The target was an Ig-like domain-containing protein from Osteoglossocephalai, possibly a single domain of it: MTVEWLRPDLTQANRLVHLYEGHKDRNEAQIKSYRGRTGLFKEELQKGNTSLKLSAVQPSDEGDYKCLIQSDGDVWVI

The starting binder was an antibody Fv: VH: EVQLQESGTELVKPGASVKISCKASGYSFFLNESHWVKQRPEQGLEWIGYIDLETGVIKYNEKFKVKATLTADQSSSTAYMQLNSLTSEDSAVYFCKRSLFGFGGPDYWGQGTTLTVSS VL: DIELTQSPSSLSASLGGKVTITCKASQDVSKNLGWYQHKPGKGPRLLIHYASSLKPGIPSRFRGSGSGRDYSFSISNLEGGDIATYYCLQEYLDITFGGGTKLEIK

The site combined target strands, bearing Glu4, Leu6, Lys66, Leu68, Val75 and Val77, with loops that included Pro8 to Leu16, Glu21, Arg26, Glu28 and Ala29. At the start, CDR-H3 lay against the strands, VH Glu33 paired with target Arg15, and VL mainly covered the loops. Numbering is sequential along each chain; binder residues are marked VH or VL, and unmarked residues belong to the target. However plausible, the structures and binding effects described here were predictions, not measurements.

The first mutant combined VH Phe101Gly with VL Glu91Met. The phenylalanine had rested against Leu6, Pro8 and Lys66, and the glutamate had shared a backbone hydrogen bond with Asn14. This variant was predicted to bind more strongly, and it became the incumbent. VH Gly101 only grazed Arg15, VL Met91 kept the backbone bond, and new hydrogen bonds joined VH Tyr50 to Arg15 and VL Asn32 to Asn14. Shedding a bulky ring or a charge may have let the neighbours settle closer.

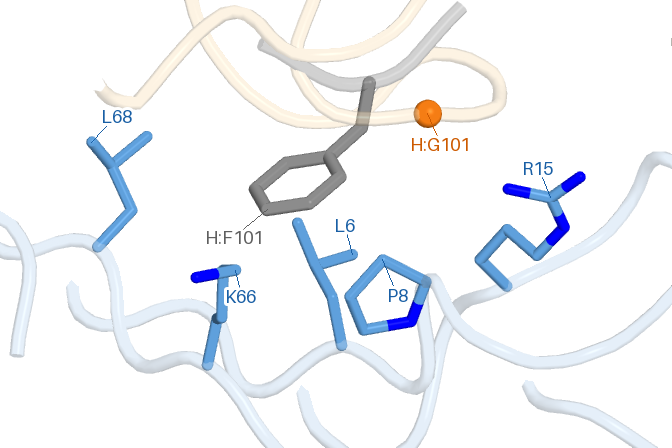
VH Phe101Gly is shown with the old side chain in gray, the new residue in orange, and target Leu6, Pro8, Arg15, Lys66 and Leu68 in blue. The close-ups each come from a single predicted structure, whose polar contacts are dashed; a bond that most other predictions lack is treated as absent in the text.

VH Glu33Gly and VL Asp94Leu replaced the salt-bridge partner of Arg15 and an aspartate that brushed Ala13. The computed binding call was a large loss, and the incumbent stayed. The mutant could not be placed reliably on the target. Removal of the salt bridge was the likelier cause, although neither replacement was tried alone.

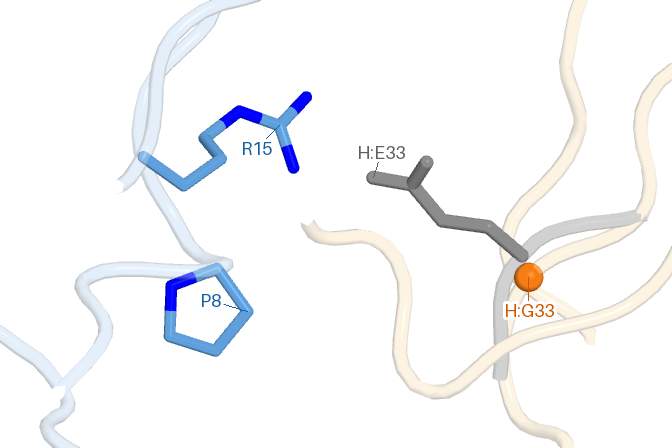
VH Glu33Gly is overlaid on the earlier design's pose, beside target Pro8 and Arg15.

VH Leu100Pro and VH Gly104Ser both altered CDR-H3, where the leucine had contacted Leu6 and Leu68 and the glycine had skimmed Glu4 and Leu6. The prediction placed this mutant above the incumbent, and both replacements were carried forward. VH Pro100 still met Leu68 and added a backbone hydrogen bond to Lys66, while VH Ser104 bonded to Glu4 and lay against Leu6. VH Phe30 also gained a backbone bond to Lys66, and VH Thr55 reached Pro8. Adding proline and removing glycine both restrict a backbone, so the loop may have been held in a more suitable shape.

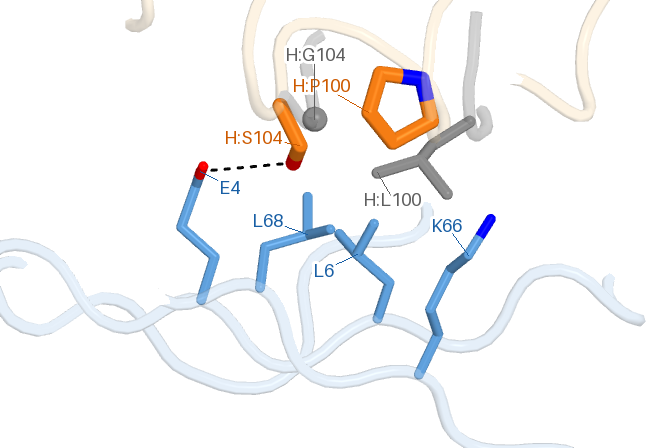
VH Leu100Pro and VH Gly104Ser appear with target Glu4, Leu6, Lys66 and Leu68.

VL Asn32Leu came with VL Ser52Tyr. The CDR-L1 asparagine had nestled against Asn14 and hydrogen-bonded to it, whereas the CDR-L2 serine had no consistent partner. Predicted binding was sharply down against the incumbent, and the pair was dropped. VL Leu32 touched Asn14 and Ala29 without the hydrogen bond, VL Tyr52 bonded to and leaned on Arg26, and VL Lys31 came away from Glu28. In this pose, the polar contact with Asn14 may have been hard to spare.

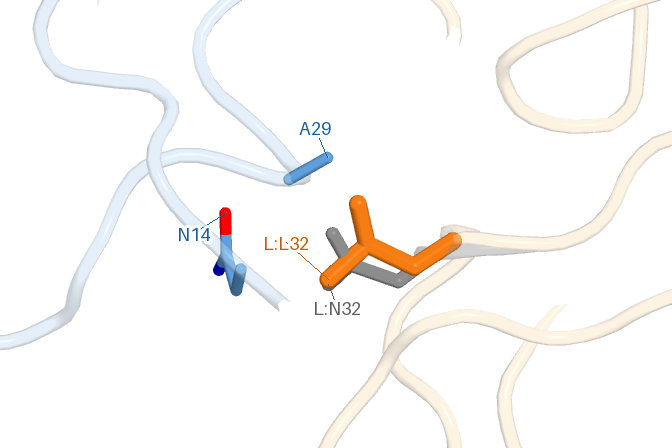
VL Asn32Leu is shown beside target Asn14 and Ala29.

VH Pro106Gln, VL Met91Ser and VL Tyr92Gly were made together. The proline had sat on Val75, both CDR-L3 residues had made backbone bonds with Asn14, and the tyrosine had also bonded to target Lys32. The modelled association seemed to deteriorate greatly, so none was kept. VH Gln106 and VL Ser91 preserved their predecessors' contacts, but VL Gly92 only brushed Ala13 and Asn14, and CDR-H2 lost packing against Pro8, Asp9 and Arg15. A flexible glycine may have loosened the backbone pairing with Asn14.

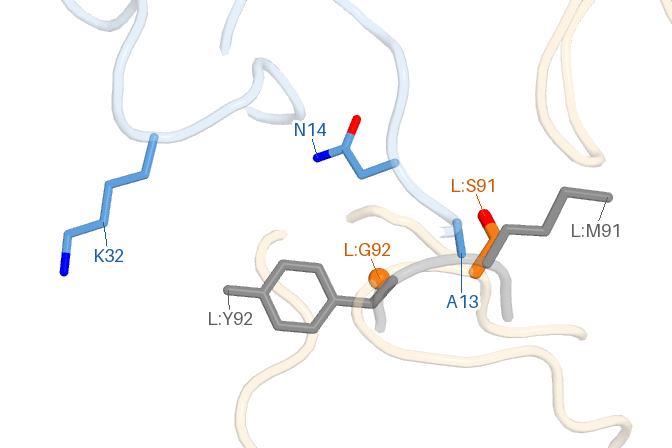
VL Tyr92Gly and VL Met91Ser appear with target Ala13, Asn14 and Lys32.

VH Glu33Asp shortened the acid paired with Arg15, and VH Gly102Ala added a methyl group to a residue that grazed the same arginine. The predicted outcome was a loss of binding, leaving the incumbent in place. The salt bridge survived and VH Ala102 lightly touched Ala13, but VH Phe30 and VH Pro100 lost their backbone bonds to Lys66. Either the shorter reach or the extra methyl could have shifted the VH loops.

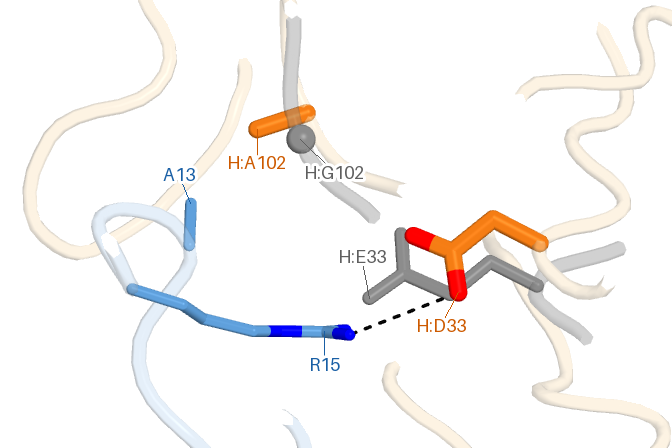
VH Glu33Asp and VH Gly102Ala are shown with target Ala13 and Arg15.

VH Thr55Ile changed the CDR-H2 residue lying on Pro8, and VH Gly102Asp changed the glycine near Arg15. This variant was expected to bind much less strongly and was set aside. VH Ile55 still met Pro8, whereas VH Asp102 lay on Leu6 with its carboxylate close to Glu4. VH Phe30 also lost its contacts with Lys66, Val75 and Val77. Repulsion between the acids probably contributed, perhaps along with crowding where the glycine had been.

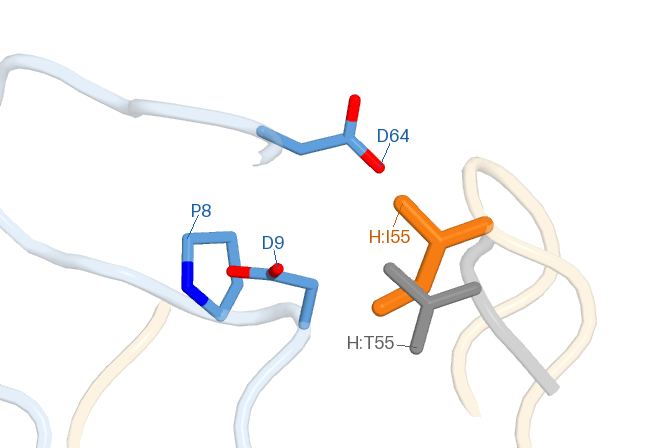
VH Thr55Ile appears beside target Pro8, Asp9 and Asp64.

VL Asp28Leu and VL Lys31Leu exchanged CDR-L1 charges for leucines. The aspartate had just reached target Lys32, and the lysine had lain along Glu28. The predicted call was a large loss of binding, and neither was retained. VL Leu28 found no lasting partner, VL Leu31 contacted Glu28 and Ala29, and VH lost contacts with Leu6, Asp9 and Lys66. This charged patch of the target plausibly preferred complementary charges to hydrocarbon.

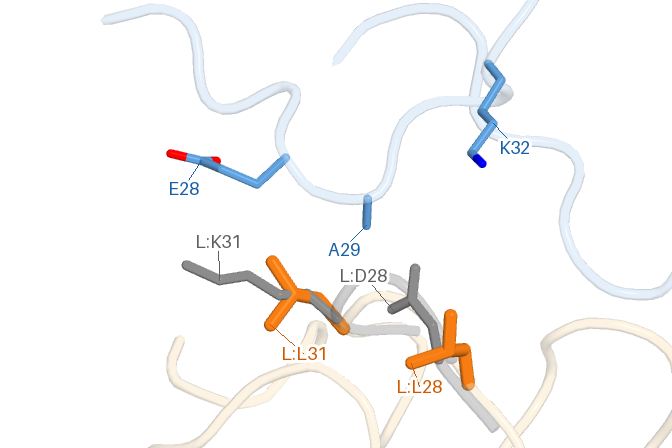
VL Lys31Leu and VL Asp28Leu are shown with target Glu28, Ala29 and Lys32.

VH Gly105Asn was paired with VL Ser53Lys. The glycine backbone had hydrogen-bonded to Glu4, and the serine to Glu21. Modelling ranked the mutant below the incumbent, which stood. VH Asn105 bonded to Glu4 and touched Leu68, but VL Lys53 brought a positive charge near Arg26, and neither it nor VL His49 now bonded to Glu21. Charge repulsion was a reasonable explanation, though the added bulk in CDR-H3 could have mattered too.

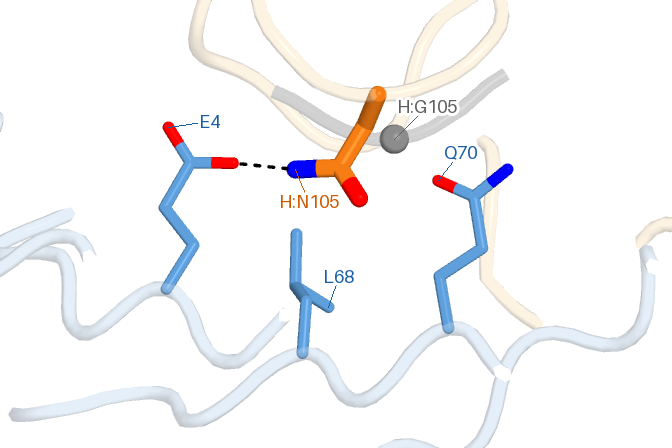
VH Gly105Asn appears with target Glu4, Leu68 and Gln70.

VH Phe30Tyr added a hydroxyl to a CDR-H1 residue that had covered Val75 and Val77 and bonded through its backbone to Lys66, while VL Ser53Pro replaced a partner of Glu21. Computed binding was about flat, so the incumbent remained. VH Tyr30 reproduced the phenylalanine's contacts, and VL Pro53 merely skimmed Glu21 and Arg26. The serine's hydrogen bond therefore looked dispensable, unless the tyrosine offset its removal.

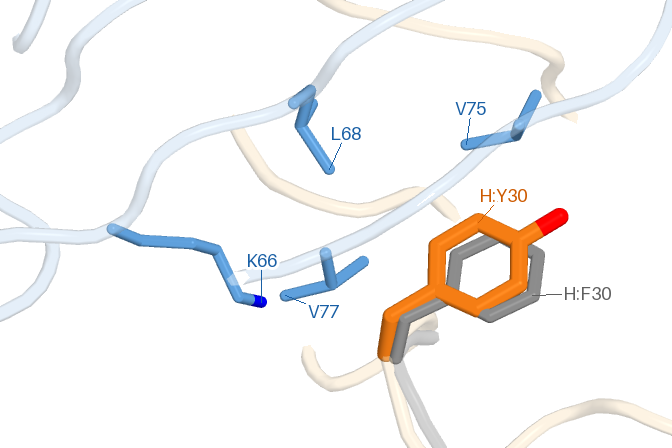
VH Phe30Tyr is shown against target Lys66, Leu68, Val75 and Val77.

VH Glu33Asp returned alongside VL Asn32Trp, altering the salt-bridge partner of Arg15 and a hydrogen-bond partner of Asn14. With these replacements, the predicted association deteriorated severely, and both were discarded. No dependable model of the complex emerged, so contacts could not explain the result. The large indole may have been difficult to fit beside Asn14, on top of any cost from the shorter acid.

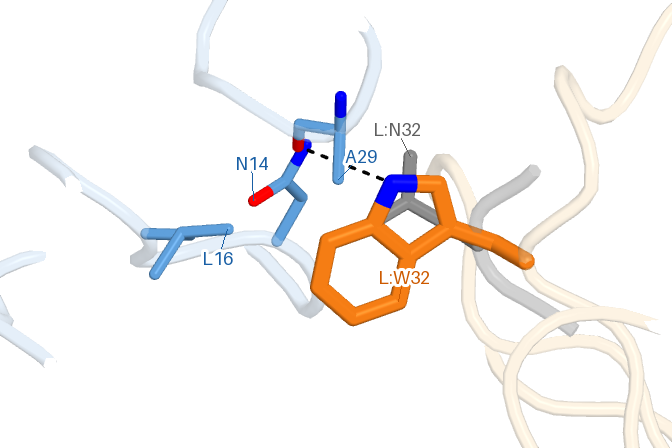
VL Asn32Trp appears with target Asn14, Leu16 and Ala29.

Another mutant carried VH Phe29Trp, VH Lys59Glu and VH Gly105Pro. The phenylalanine had rested on Val77, the lysine had brushed Thr11 and Ala13, and the glycine backbone had bonded to Glu4. The computed outcome was a large loss of binding, and the incumbent was unchanged. VH Trp29 reached Trp76 as well as Val77, VH Glu59 had no stable contact, and VH Pro105 only grazed Gln70. Proline has no backbone amide hydrogen to offer Glu4, which probably accounted for part of the loss.

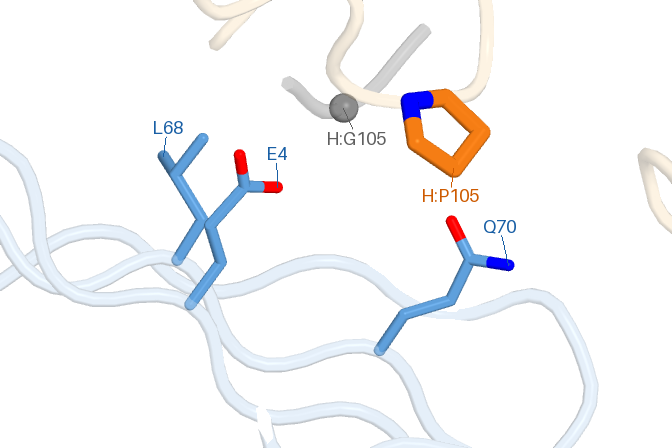
VH Gly105Pro is shown with target Glu4, Leu68 and Gln70.

VH Asn32Pro, VH Ser104Ala and VL Tyr92Ser came next. The asparagine had lightly touched Lys66, the serine had engaged Glu4 and Leu6, and the tyrosine had bonded to the Asn14 backbone and to target Lys32. This variant was predicted to bind more strongly and took over as the incumbent. VH Pro32 stayed at the edge of Lys66, VH Ala104 made backbone bonds to Glu4 and Gln70, and VL Ser92 kept the pairing with Asn14. Elsewhere VH Glu54 formed a salt bridge with Lys66, VH Lys59 met Ala13, and VH Phe29 took the place of VH Phe30 on Val75. The gain seemed to reflect a broad resettling of the loops that could not be credited to any one replacement.

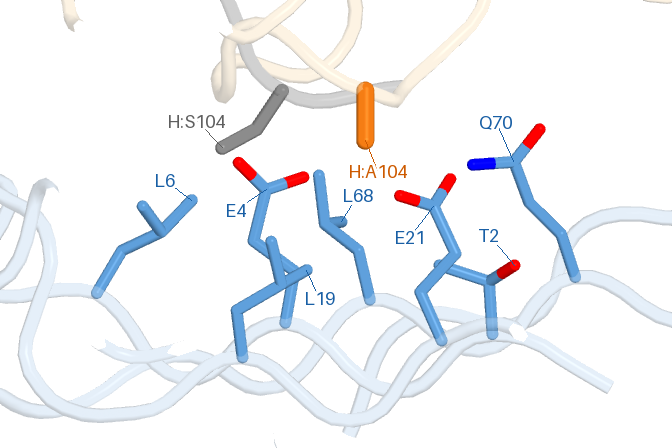
VH Ser104Ala appears among target residues including Glu4, Leu6, Leu68 and Gln70.

VL Asn32Leu and VL Ser52Tyr were tried on this background with VL Lys55Gln. By now the asparagine lay on Ala29 and bonded to its backbone, the serine bonded to Arg26, and the lysine had no regular partner. The predicted binding call was essentially no change, and the incumbent stayed. VL Leu32 touched Asn14 and Ala29, VL Tyr52 bonded to and leaned on Arg26, and VL Gln55 remained free. The contrast with the earlier result suggested that context mattered: the asparagine no longer had a bond to Asn14 to lose, although the third replacement might also have compensated.

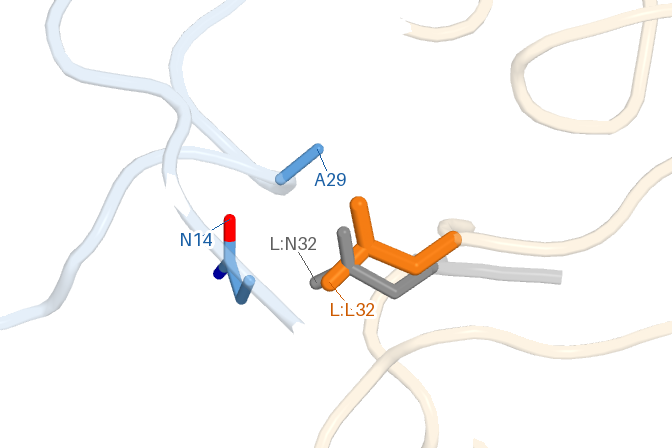
VL Asn32Leu is drawn next to target Asn14 and Ala29.

VH Gly101Asn and VL Ile95Phe enlarged a glycine that had skimmed Leu6 and Leu68 and an isoleucine that had sat on Ala13. The prediction put the mutant below the incumbent, and it was not adopted. VH Asn101 met Pro8 and bonded to Lys66, and VL Phe95 stayed on Ala13, but other VH residues lost their packing against Val75, Pro8 and Ala13. The larger side chains may have made local contacts at their neighbours' expense.

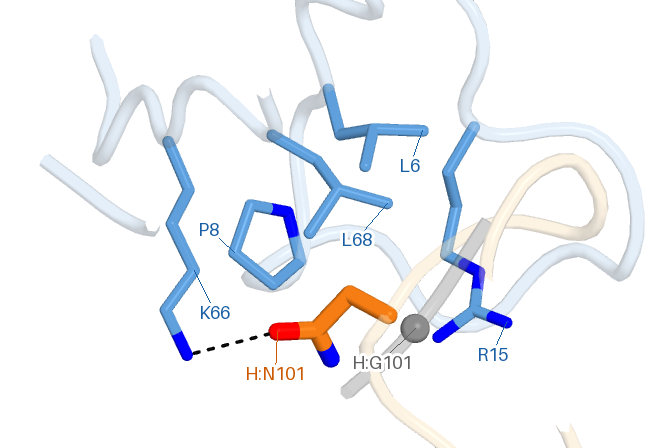
VH Gly101Asn is shown with target Leu6, Pro8, Arg15, Lys66 and Leu68.

VH Pro106Phe, VL Lys31Ile and VL Tyr50Leu were combined. The proline had contacted Val75, the lysine had formed a salt bridge with Glu28, and the tyrosine had bonded to Glu4 while lying against Leu16, Leu19 and Ala29. Modelled binding was down relative to the incumbent, which was retained. VH Phe106 only brushed Gln70 and Gly73, VL Ile31 touched Glu28 and Ala29 with no charge to offer, and VL Leu50 met Arg26 instead of the hydrophobic patch. Each replacement gave up a contact, so any of them could have contributed.

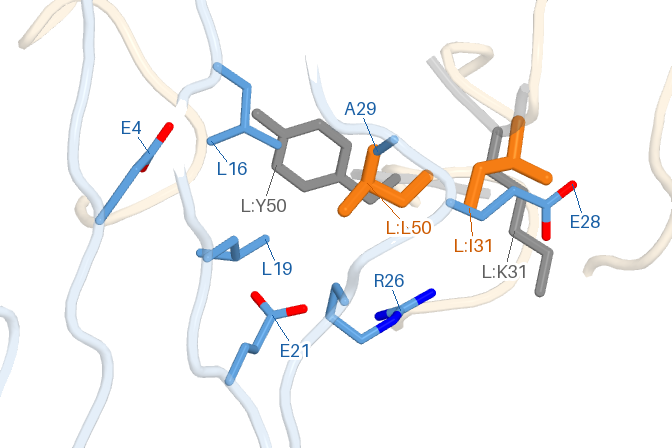
VL Tyr50Leu and VL Lys31Ile appear with target Glu4, Leu16, Leu19, Arg26, Glu28 and Ala29.

VH Ser28Thr changed a residue with no persistent target contact, and VL Ser52Tyr changed a hydrogen-bond partner of Arg26. The computed association seemed to hold, and the incumbent was kept. VH Thr28 remained uninvolved, while VL Tyr52 preserved the bond and added packing against Arg26. That extra contact apparently offered little.

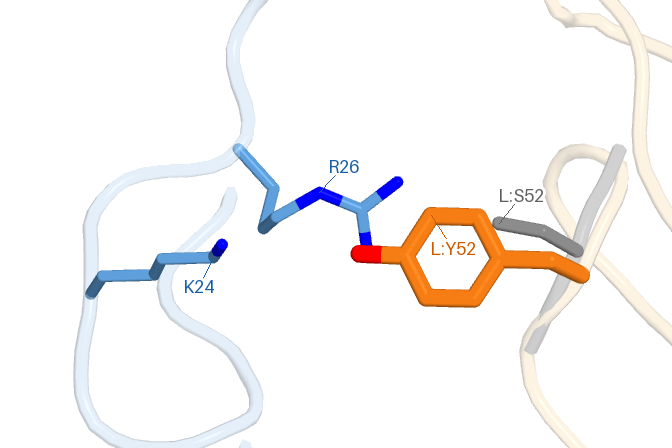
VL Ser52Tyr is shown beside target Lys24 and Arg26.

VH Gly102Ile accompanied VL Tyr50Met. The glycine had grazed Glu4, Leu6 and Leu68, and the tyrosine had engaged Glu4, Leu16, Leu19 and Ala29. The predicted outcome was a loss of binding, so neither was carried forward. VH Ile102 made a backbone bond to Glu4 and contacted Leu6, Arg15 and Leu16, while VL Met50 lay on Glu28 and Ala29. VH Ala104 lost its bond to Gln70, and VH Pro106 left Val75. The new packing probably did not repay the missing aromatic ring and hydroxyl, or the disturbance to CDR-H3.

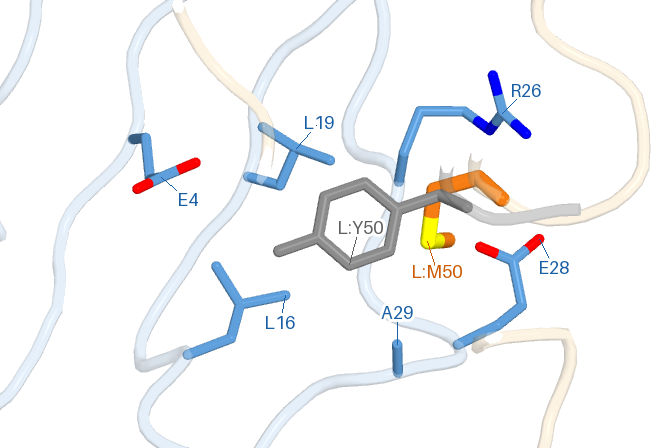
VL Tyr50Met appears with target Glu4, Leu16, Leu19, Arg26, Glu28 and Ala29.

The best design overall differed from the start by VH Asn32Pro, VH Leu100Pro, VH Phe101Gly, VH Gly104Ala, VL Glu91Met and VL Tyr92Ser. It had a confidently modelled interface and was predicted to bind far better than the starting Fv.

Its sequence was: VH: EVQLQESGTELVKPGASVKISCKASGYSFFLPESHWVKQRPEQGLEWIGYIDLETGVIKYNEKFKVKATLTADQSSSTAYMQLNSLTSEDSAVYFCKRSPGGFAGPDYWGQGTTLTVSS VL: DIELTQSPSSLSASLGGKVTITCKASQDVSKNLGWYQHKPGKGPRLLIHYASSLKPGIPSRFRGSGSGRDYSFSISNLEGGDIATYYCLQMSLDITFGGGTKLEIK

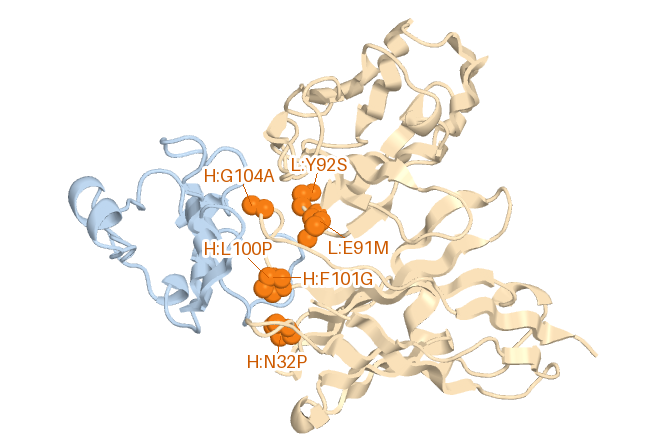
The whole final complex is shown with the target in pale blue, the binder in pale orange, and side chains that differ from the start as orange spheres.

Taken together, the predictions favored a binder that met the target's charges with opposite ones: VH Glu33 at Arg15, VH Glu54 at Lys66 and VL Lys31 at Glu28. Against the strands they favored a compact CDR-H3, with prolines at VH 100 and 106 on Leu68 and Val75, glycines at VH 101, 102 and 105, and alanine at VH 104, leaving the loop's backbone free to bond to Glu4, Lys66 and Gln70. The preferred design also kept VL Tyr50 between Glu4 and the Leu16 and Leu19 patch, VH Tyr50 on Arg15, and the backbone of VL Met91 and VL Ser92 paired with Asn14.

The predictions went against mutants that shortened VH Glu33, enlarged those CDR-H3 glycines, put an aliphatic side chain at VL 31 or 50, or placed glycine at VL 92 or tryptophan at VL 32. They also disfavored an acid beside Glu4 and a base beside Arg26. VH 28 and 30 and VL 53 accepted some change, while tolerance of VL Leu32 with VL Tyr52 appeared to depend on the background. Because every mutant carried several replacements, these preferences for individual positions remained inferences.